# Tuning a nanobody against ribosomal protein bS20

An aspartate stands out on one helical face of bS20, a small ribosomal subunit protein, here from the bacterial candidate phyla. It sits among leucines, alanines and amide side chains, in the patch that our nanobody is modelled to cover.

Target: MPNLRTSIKDLRQTKRRTVFNDRLRNRIKKATKRFNTLIEEKKLDEATKALPQVNKVLDKAAKKHIIKKGNASRNKSRLASKLNKLAQDNVNTSKKSD

Starting nanobody: QVQLQESGGGLVQAGGSLRLSCAASAADIRDYIMGWYRQAPGKERAAAAAALIFPGGIAADSVKGRFTISRDNAKNTVYLQMNSLKPEDTAVYYCAARRLGYSPRWYWGQGTQVTVSS

This is the structural model for those sequences.
């Protein structure tokens, strides 16, 4: 079947890298989903506290080469824009008095 | 209770620049969402300069690159740098603040007039 001297070492390293990468990708998905849920529920304060945590995971993933730096930057910008819009809507719906 | 005082408005020629300041007192701005709003004559107050600064240093770039919001924590002051000004930017500019984790009240300054001439 295999006609080369396949290293069991290479197979083990590939498996370890796959597990690490999948765990980090899963952290991104979970953190982003939590943030988006807070946005959808109009929870401005909670979303504001959650965004730095998502950005930290995105930055770690870019540093570990799981995603491109540009990809991380675009995601951070998109999430920040969602928070900005929620905060602007909050201002617009708040009663302002003198 | 946070108190906000805007300054730096004035008359400027189209294409020019201004930097608005919002000095805060009686509270630490690091605990607040801070932003700039404007109201042109005969119009409703709009989030036209609506870049916000969040606790933790997060700023959303919601202005098309002409206006930049920044913060100086040591001076307890938020700035709005306005470049490439147009007559349409003529308005009273207001600083607004909301403290996280407390009452959902927004506090407003008195406003500073910006007039952009042709």
């Amino acid at each position: 079947m295999p006609n080369l001297r396949t290293s069991i070492k290479d197979l083990r390293q590939t498996k370890r890298r796959t597990v690490f990468n999948d765990r980090l990708r899963n952290r991104i998905k979970k953190a982003t989903k939590r943030f988006n849920t807070l946005i959808e529920e109009k929870k401005l304060d909670e979303a504001t506290k959650a965004l730095p945590q998502v950005n930290k995971v995105l930055d770690k993933a870019a540093k570990k080469h799981i995603i491109k730096k540009g990809n991380a930057s675009r995601n951070k910008s998109r999430l920040a824009s969602k928070l900005n819009k929620l905060a602007q809507d909050n201002v617009n719906t708040s009663k302002k008095s003198d | 209770q946070v108190q906000l005082q805007e300054s730096g408005g004035g008359l400027v020629q189209a294409g020019g620049s201004l930097r608005l300041s919002c000095a805060a007192s009686a509270a630490d701005i690091r605990d607040y969402i801070m932003g700039w709003y404007r109201q042109a004559p005969g119009k409703e107050r709009a989030a036209a300069a609506a870049a916000l600064i969040f606790p933790g240093g997060i700023a959303a770039d919601s202005v098309k690159g002409r206006f930049t919001i920044s913060r100086d924590n040591a001076k307890n002051t938020v700035y709005l740098q306005m470049n490439s000004l147009k007559p349409e930017d003529t308005a009273v500019y207001y600083c607004a603040a909301r403290r996280l984790g407390y009452s959902p009240r927004w506090y407003w300054g008195q406003g500073t007039q910006v007039t952009v001439s042709s």

That aspartate is the target's Asp45. Numbering runs sequentially along each chain, without an antibody scheme. Each step makes one mutation in the nanobody, starting from the best design so far and compared with it. All structures and outcomes here are computed, and none has been tested experimentally.

## 1. Arg98→Ser

Does Arg98→Ser in CDR3 reduce affinity for the target?

Result: Yes, predicted affinity falls sharply. Arginine forms a salt bridge with target Asp45, hydrogen-bonds to Asn90 and rests against Leu44. Serine has neither the charge nor the reach for that, which probably explains why the variant cannot be placed reliably. Arg98 stays.

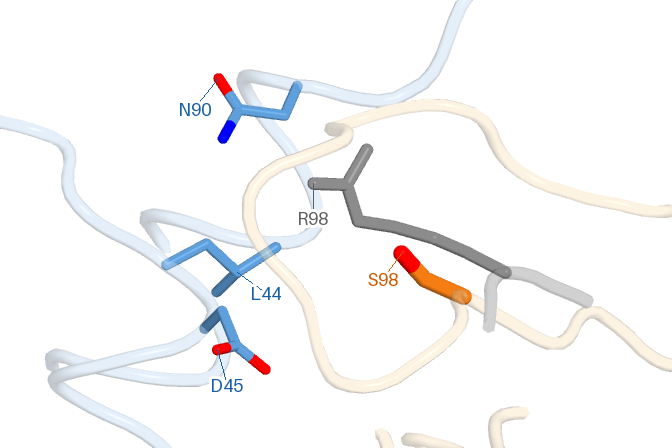
Arg98→Ser beside target Leu44, Asp45 and Asn90, with the old side chain gray, the new one orange and target residues blue. Dashes in these pictures mark polar contacts in a single prediction; some don't hold up in repeat predictions, and the text doesn't count them.

## 2. Pro104→Ser

What does Pro104→Ser in CDR3 mean for binding?

Result: Predicted binding is enhanced. Proline only grazes target Ser94, and serine merely brushes Ser94 and Asn90. Elsewhere, the nanobody's Leu100 gains contact with target Lys49, so removing the rigid proline may let the loop settle better. Ser104 is carried forward.

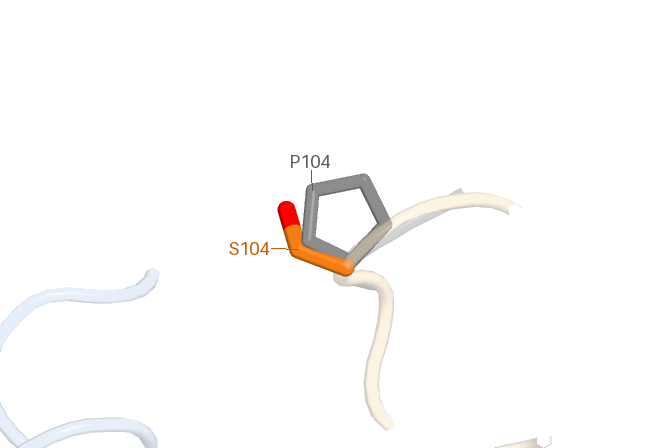
Pro104→Ser, with no target residue close enough to draw.

## 3. Pro55→Asp

Does Pro55→Asp in CDR2 cost us any binding?

Result: Yes, a large loss is predicted. Proline lies against target Thr48, while the aspartate variant has no dependable binding position. Trading a loop-stiffening ring for a charge that prefers water could disturb both shape and fit. Pro55 stays.

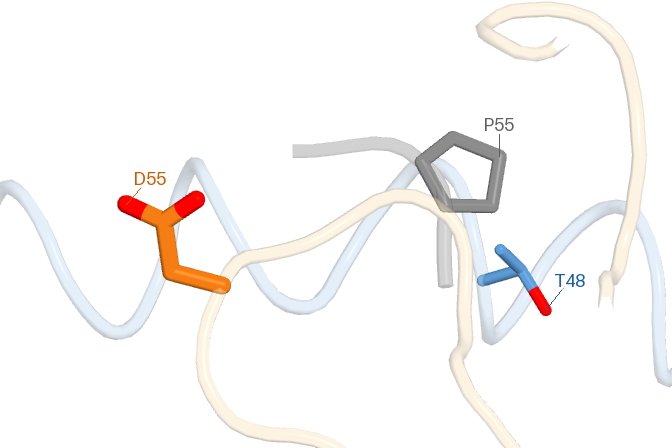
Pro55→Asp near target Thr48, with the variant overlaid on the earlier design's pose.

## 4. Leu100→Arg

Is binding gained or reduced with Leu100→Arg in CDR3?

Result: Greatly reduced, by prediction. Leucine nestles against target Asp45, Thr48 and Lys49. Arginine might seem a natural partner for Asp45, but no convincing complex emerges. The nanobody's Arg98 already pairs with that acid, and target Lys49 may repel another positive charge. Leu100 stays.

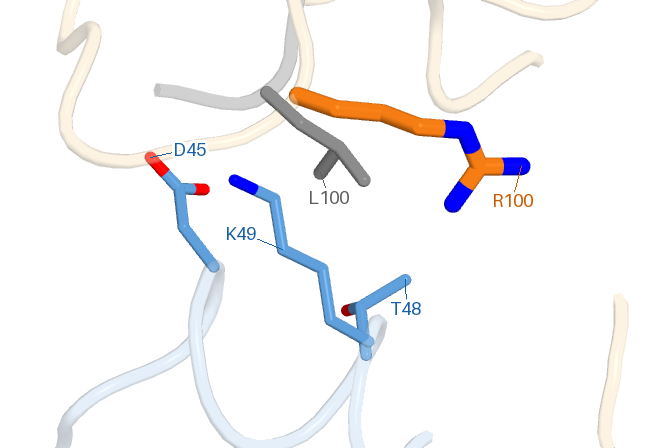
Leu100→Arg overlaid on the earlier design's pose, with target Asp45, Thr48 and Lys49.

## 5. Ile33→Met

Does Ile33→Met in CDR1 improve complementarity with the target?

Result: No, modelled binding worsens. Isoleucine touches target Leu44, and methionine keeps that contact while also reaching Thr48. The extra reach does not pay, perhaps because a compact, branched side chain fits here better than a long, flexible one. Ile33 stays.

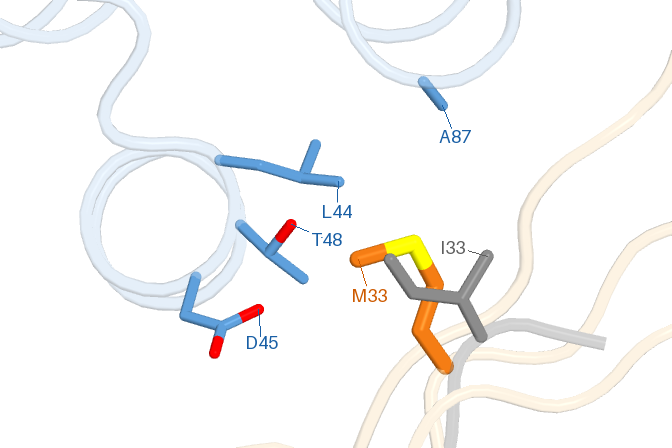
Ile33→Met with target Leu44, Asp45, Thr48 and Ala87.

## 6. Leu52→Arg

Does Leu52→Arg in CDR2 lower affinity?

Result: Yes, predicted affinity drops steeply. Leucine sits against target Asn84, whereas the arginine variant finds no trustworthy pose. A long, charged side chain may be hard to accommodate against this largely neutral stretch of helix. The mutation is dropped.

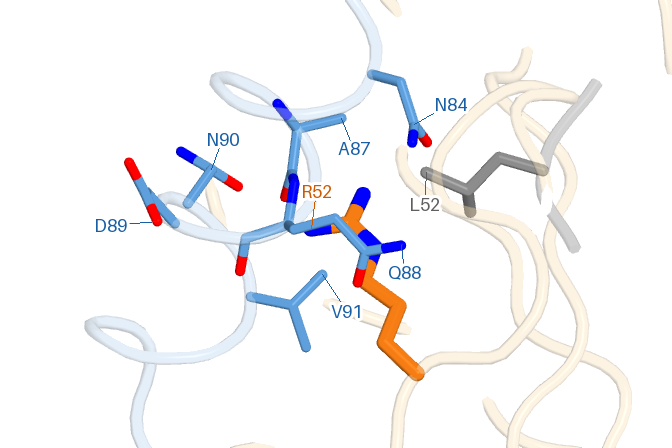
Leu52→Arg overlaid on the earlier design's pose, with target Asn84, Ala87, Gln88, Asp89, Asn90 and Val91.

## 7. Leu52→His

What is the consequence of Leu52→His for binding?

Result: Predicted binding is enhanced. Histidine keeps leucine's contact with target Asn84, adds a hydrogen bond to it, and extends to Ala87 and Gln88, although the nanobody's Trp108 loses touch with target Asp98. A compact, usually neutral polar ring seems to suit these amides better than leucine or arginine. His52 is carried forward.

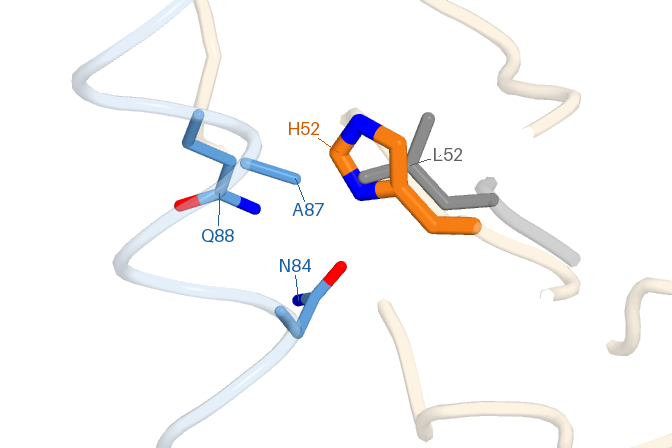
Leu52→His with target Asn84, Ala87 and Gln88.

## 8. Ala50→Val

Does Ala50→Val in CDR2 cost us anything in binding?

Result: No, it gains predicted binding. Alanine only skims target Asn84 and Gln88, and valine makes no lasting contact with the target. The gains lie nearby: the nanobody's Ala49 meets target Gln88, its Ala60 meets target Ala80, and its Ser62 hydrogen-bonds to target Asn84. Valine favors β-strands and may help position these neighbors. Val50 is carried forward.

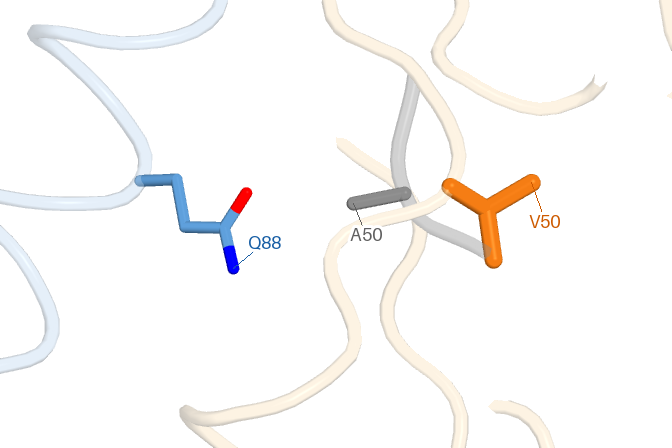
Ala50→Val with target Gln88.

## 9. Ile58→Lys

Is binding gained or reduced with Ile58→Lys in CDR2?

Result: Reduced, in the prediction. Isoleucine covers target Leu51 and Pro52, a nonpolar patch likely ill suited to lysine, which holds no contact. The nanobody's Ala49 gains a backbone hydrogen bond to target Gln88, but its Ser62 loses the bond to target Asn84. Ile58 stays.

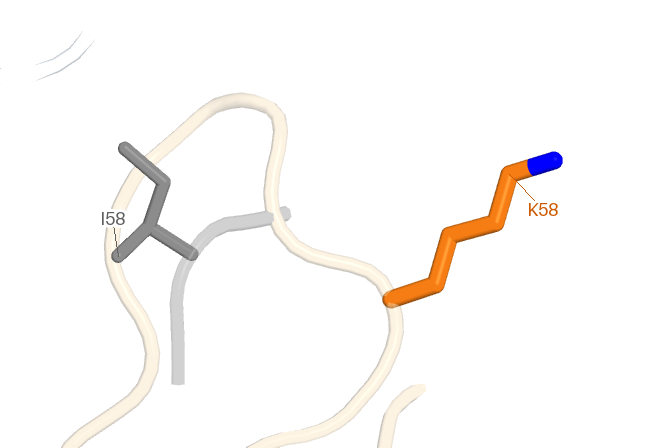
Ile58→Lys, with the old binder overlaid on the new pose and no target residue close enough to draw.

## 10. Arg105→Ser

Does Arg105→Ser in CDR3 improve the fit to the target?

Result: No, predicted binding is about the same. Neither side chain engages the target consistently, so losing length and charge here appears to matter little. Arg105 stays.

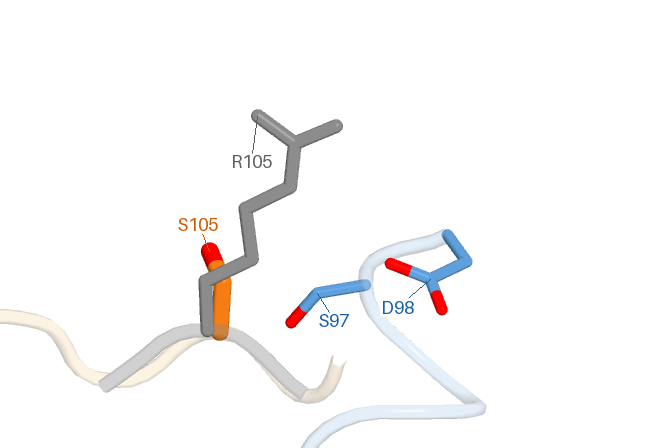
Arg105→Ser with target Ser97 and Asp98.

## 11. Arg98→Thr

Does Arg98→Thr reduce affinity?

Result: Yes, predicted affinity decreases greatly. The variant has no reliable placement to replace arginine's hold on target Leu44, Asp45 and Asn90. Threonine, like serine, is short and uncharged, which suggests that a hydroxyl cannot stand in for the salt bridge and long reach. Arg98 stays.

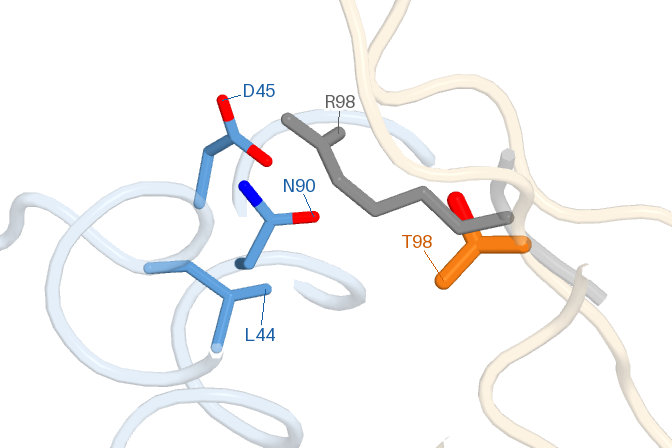
Arg98→Thr with target Leu44, Asp45 and Asn90.

## 12. Arg105→His

How does Arg105→His affect binding?

Result: Predicted binding is essentially unaltered. Arginine has no regular partner on the target, and histidine only brushes Ser97 near the end of the target chain. This position seems peripheral, and Arg105 stays.

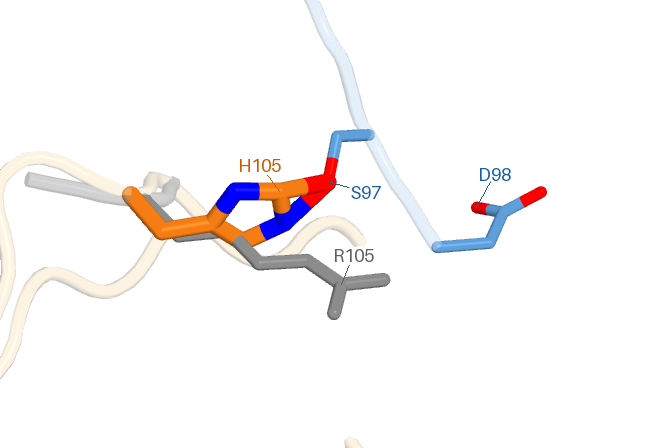
Arg105→His with target Ser97 and Asp98.

## 13. Gly101→His

Does Gly101→His in CDR3 cost us any binding?

Result: No real cost; predicted binding holds. Histidine preserves glycine's backbone hydrogen bond to target Asp45 and leans against Asp45, Glu46 and Lys49. Meanwhile, the nanobody's His52 loses contact with target Gln88, so gains and losses may cancel. Gly101 stays.

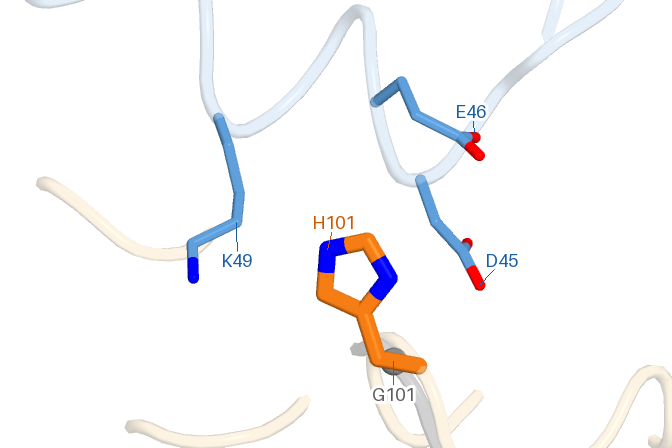
Gly101→His with target Asp45, Glu46 and Lys49.

## 14. Gly101→Asn

Is binding gained or reduced with Gly101→Asn?

Result: Neither; the prediction hardly moves. Asparagine retains the backbone hydrogen bond to target Asp45 and adds nothing else. That bond evidently does not require glycine, but with no gain, Gly101 stays.

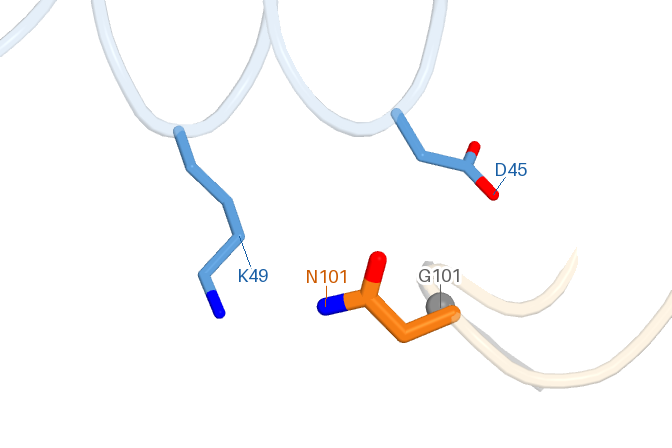
Gly101→Asn with target Asp45 and Lys49.

## 15. Ser104→Asp

Does Ser104→Asp improve complementarity?

Result: No, modelled binding is about unchanged. In the best design so far, Ser104 makes a backbone hydrogen bond to target Ser94. Aspartate only glances off target Asn90 and Ser94, so that bond seems to contribute little. Ser104 stays.

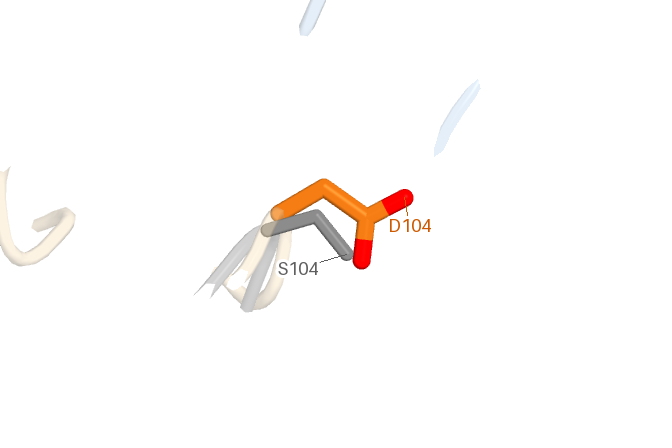
Ser104→Asp, with no target residue near enough to show.

## 16. Ser104→Lys

Does Ser104→Lys weaken affinity?

Result: No, predicted affinity seems steady. The hydrogen bond to target Ser94 gives way to a faint touch. Since serine, aspartate and lysine fare alike, the earlier gain here probably came from removing proline. Ser104 stays.

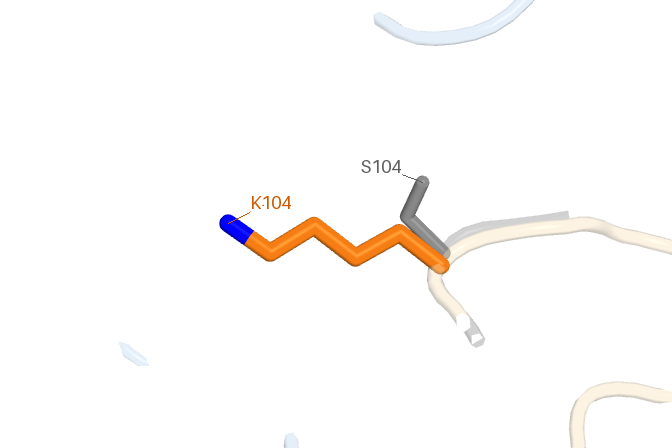
Ser104→Lys, with no target residue within drawing range.

## 17. Gly101→Lys

What does Gly101→Lys do to binding?

Result: Predicted binding is reduced. Despite its opposite charge, lysine scarcely meets target Asp45, and glycine's backbone hydrogen bond disappears. So does the bond from the nanobody's Ser62 to target Asn84. Histidine and asparagine both preserved the backbone bond, so its loss is a plausible cause. Gly101 stays.

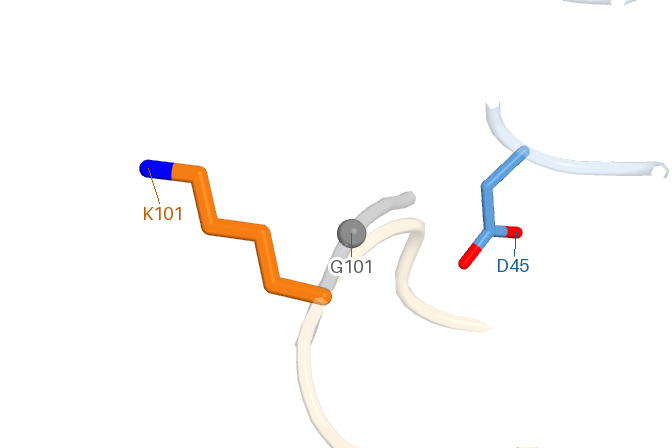
Gly101→Lys with target Asp45.

## 18. Ala51→Leu

Does Ala51→Leu in CDR2 cost us anything in binding?

Result: Yes, much predicted binding is lost. Both residues only graze target Asn84, though the nanobody's Ser62 loses its hydrogen bond to that residue. The contacts do not explain so large a drop; the added bulk might distort CDR2. Ala51 stays.

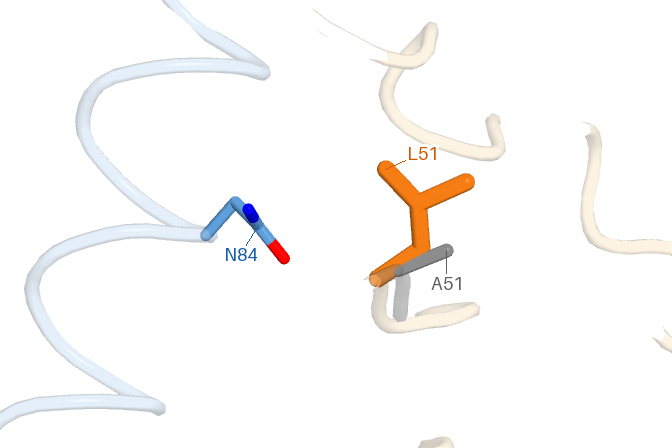
Ala51→Leu with target Asn84.

## 19. Ile33→Tyr

Is binding gained or reduced with Ile33→Tyr?

Result: Sharply reduced, by prediction. Where isoleucine touches only target Leu44, tyrosine presses against Leu44, Asp45 and Thr48. It hydrogen-bonds to the backbone of Leu44 and Asp45, and also bonds to Asp45 and Thr48. The nanobody's Trp108 even reaches target Lys96.

However, the nanobody's Phe54 and Leu100 both lose target Thr48, and its Arg98 loses target Leu44. The ring appears to crowd out its neighbors, and as with methionine, reaching farther brings a worse outcome. Ile33 stays.

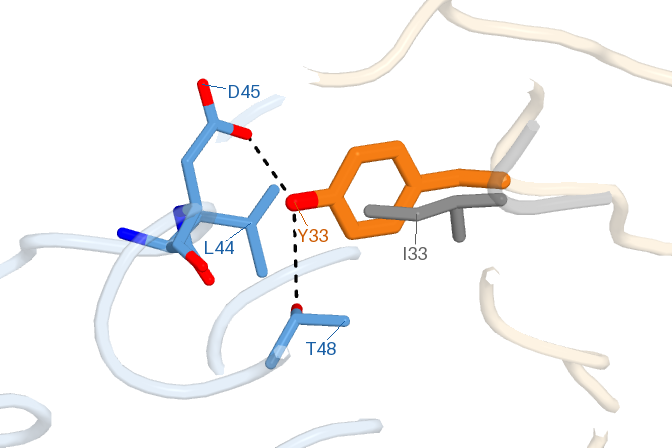
Ile33→Tyr with target Leu44, Asp45 and Thr48.

## What this target wants

The best design overall comes from step 8 and combines Pro104→Ser, Leu52→His and Ala50→Val. It is predicted to bind far better than the starting nanobody, with a confidently modelled interface.

Final nanobody: QVQLQESGGGLVQAGGSLRLSCAASAADIRDYIMGWYRQAPGKERAAAAVAHIFPGGIAADSVKGRFTISRDNAKNTVYLQMNSLKPEDTAVYYCAARRLGYSSRWYWGQGTQVTVSS

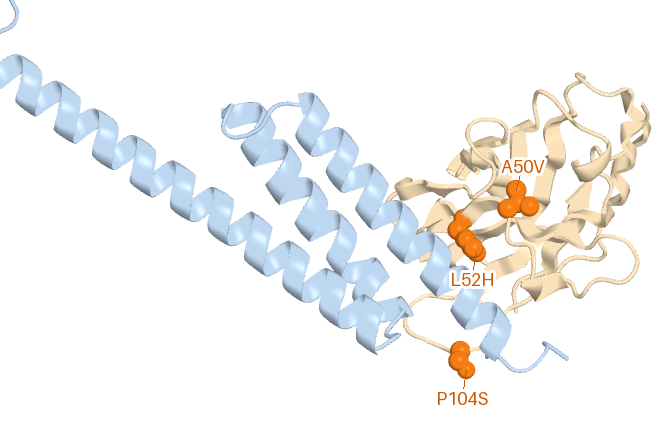
The final complex, with the target pale blue, the nanobody pale orange and side chains that differ from the start as orange spheres.

Around target Asp45, the predictions favor a long, positive arginine at nanobody position 98 and a residue at 101 that preserves the backbone hydrogen bond. They favor nonpolar side chains of moderate size nearby: Ile33 against target Leu44, Leu100 and Pro55 against target Thr48, and Ile58 over target Leu51 and Pro52.

Facing target Asn84 and Gln88, they favor the compact polar ring of the nanobody's His52, alongside Val50 and a small Ala51. The nanobody's Phe54 spans both target helices, while its Tyr37, Trp106 and Trp108 surround target Val91, though these aromatics were never varied. Position 105 tolerates the changes tried, as does 104 once its proline is gone.

The predictions argue against shortening the nanobody's Arg98, adding bulk at 33 or 51, and introducing aspartate at 55, arginine at 52 or 100, or lysine at 58 or 101. They favor mutations that fit in with the existing interface over those that add contacts at their neighbors' expense.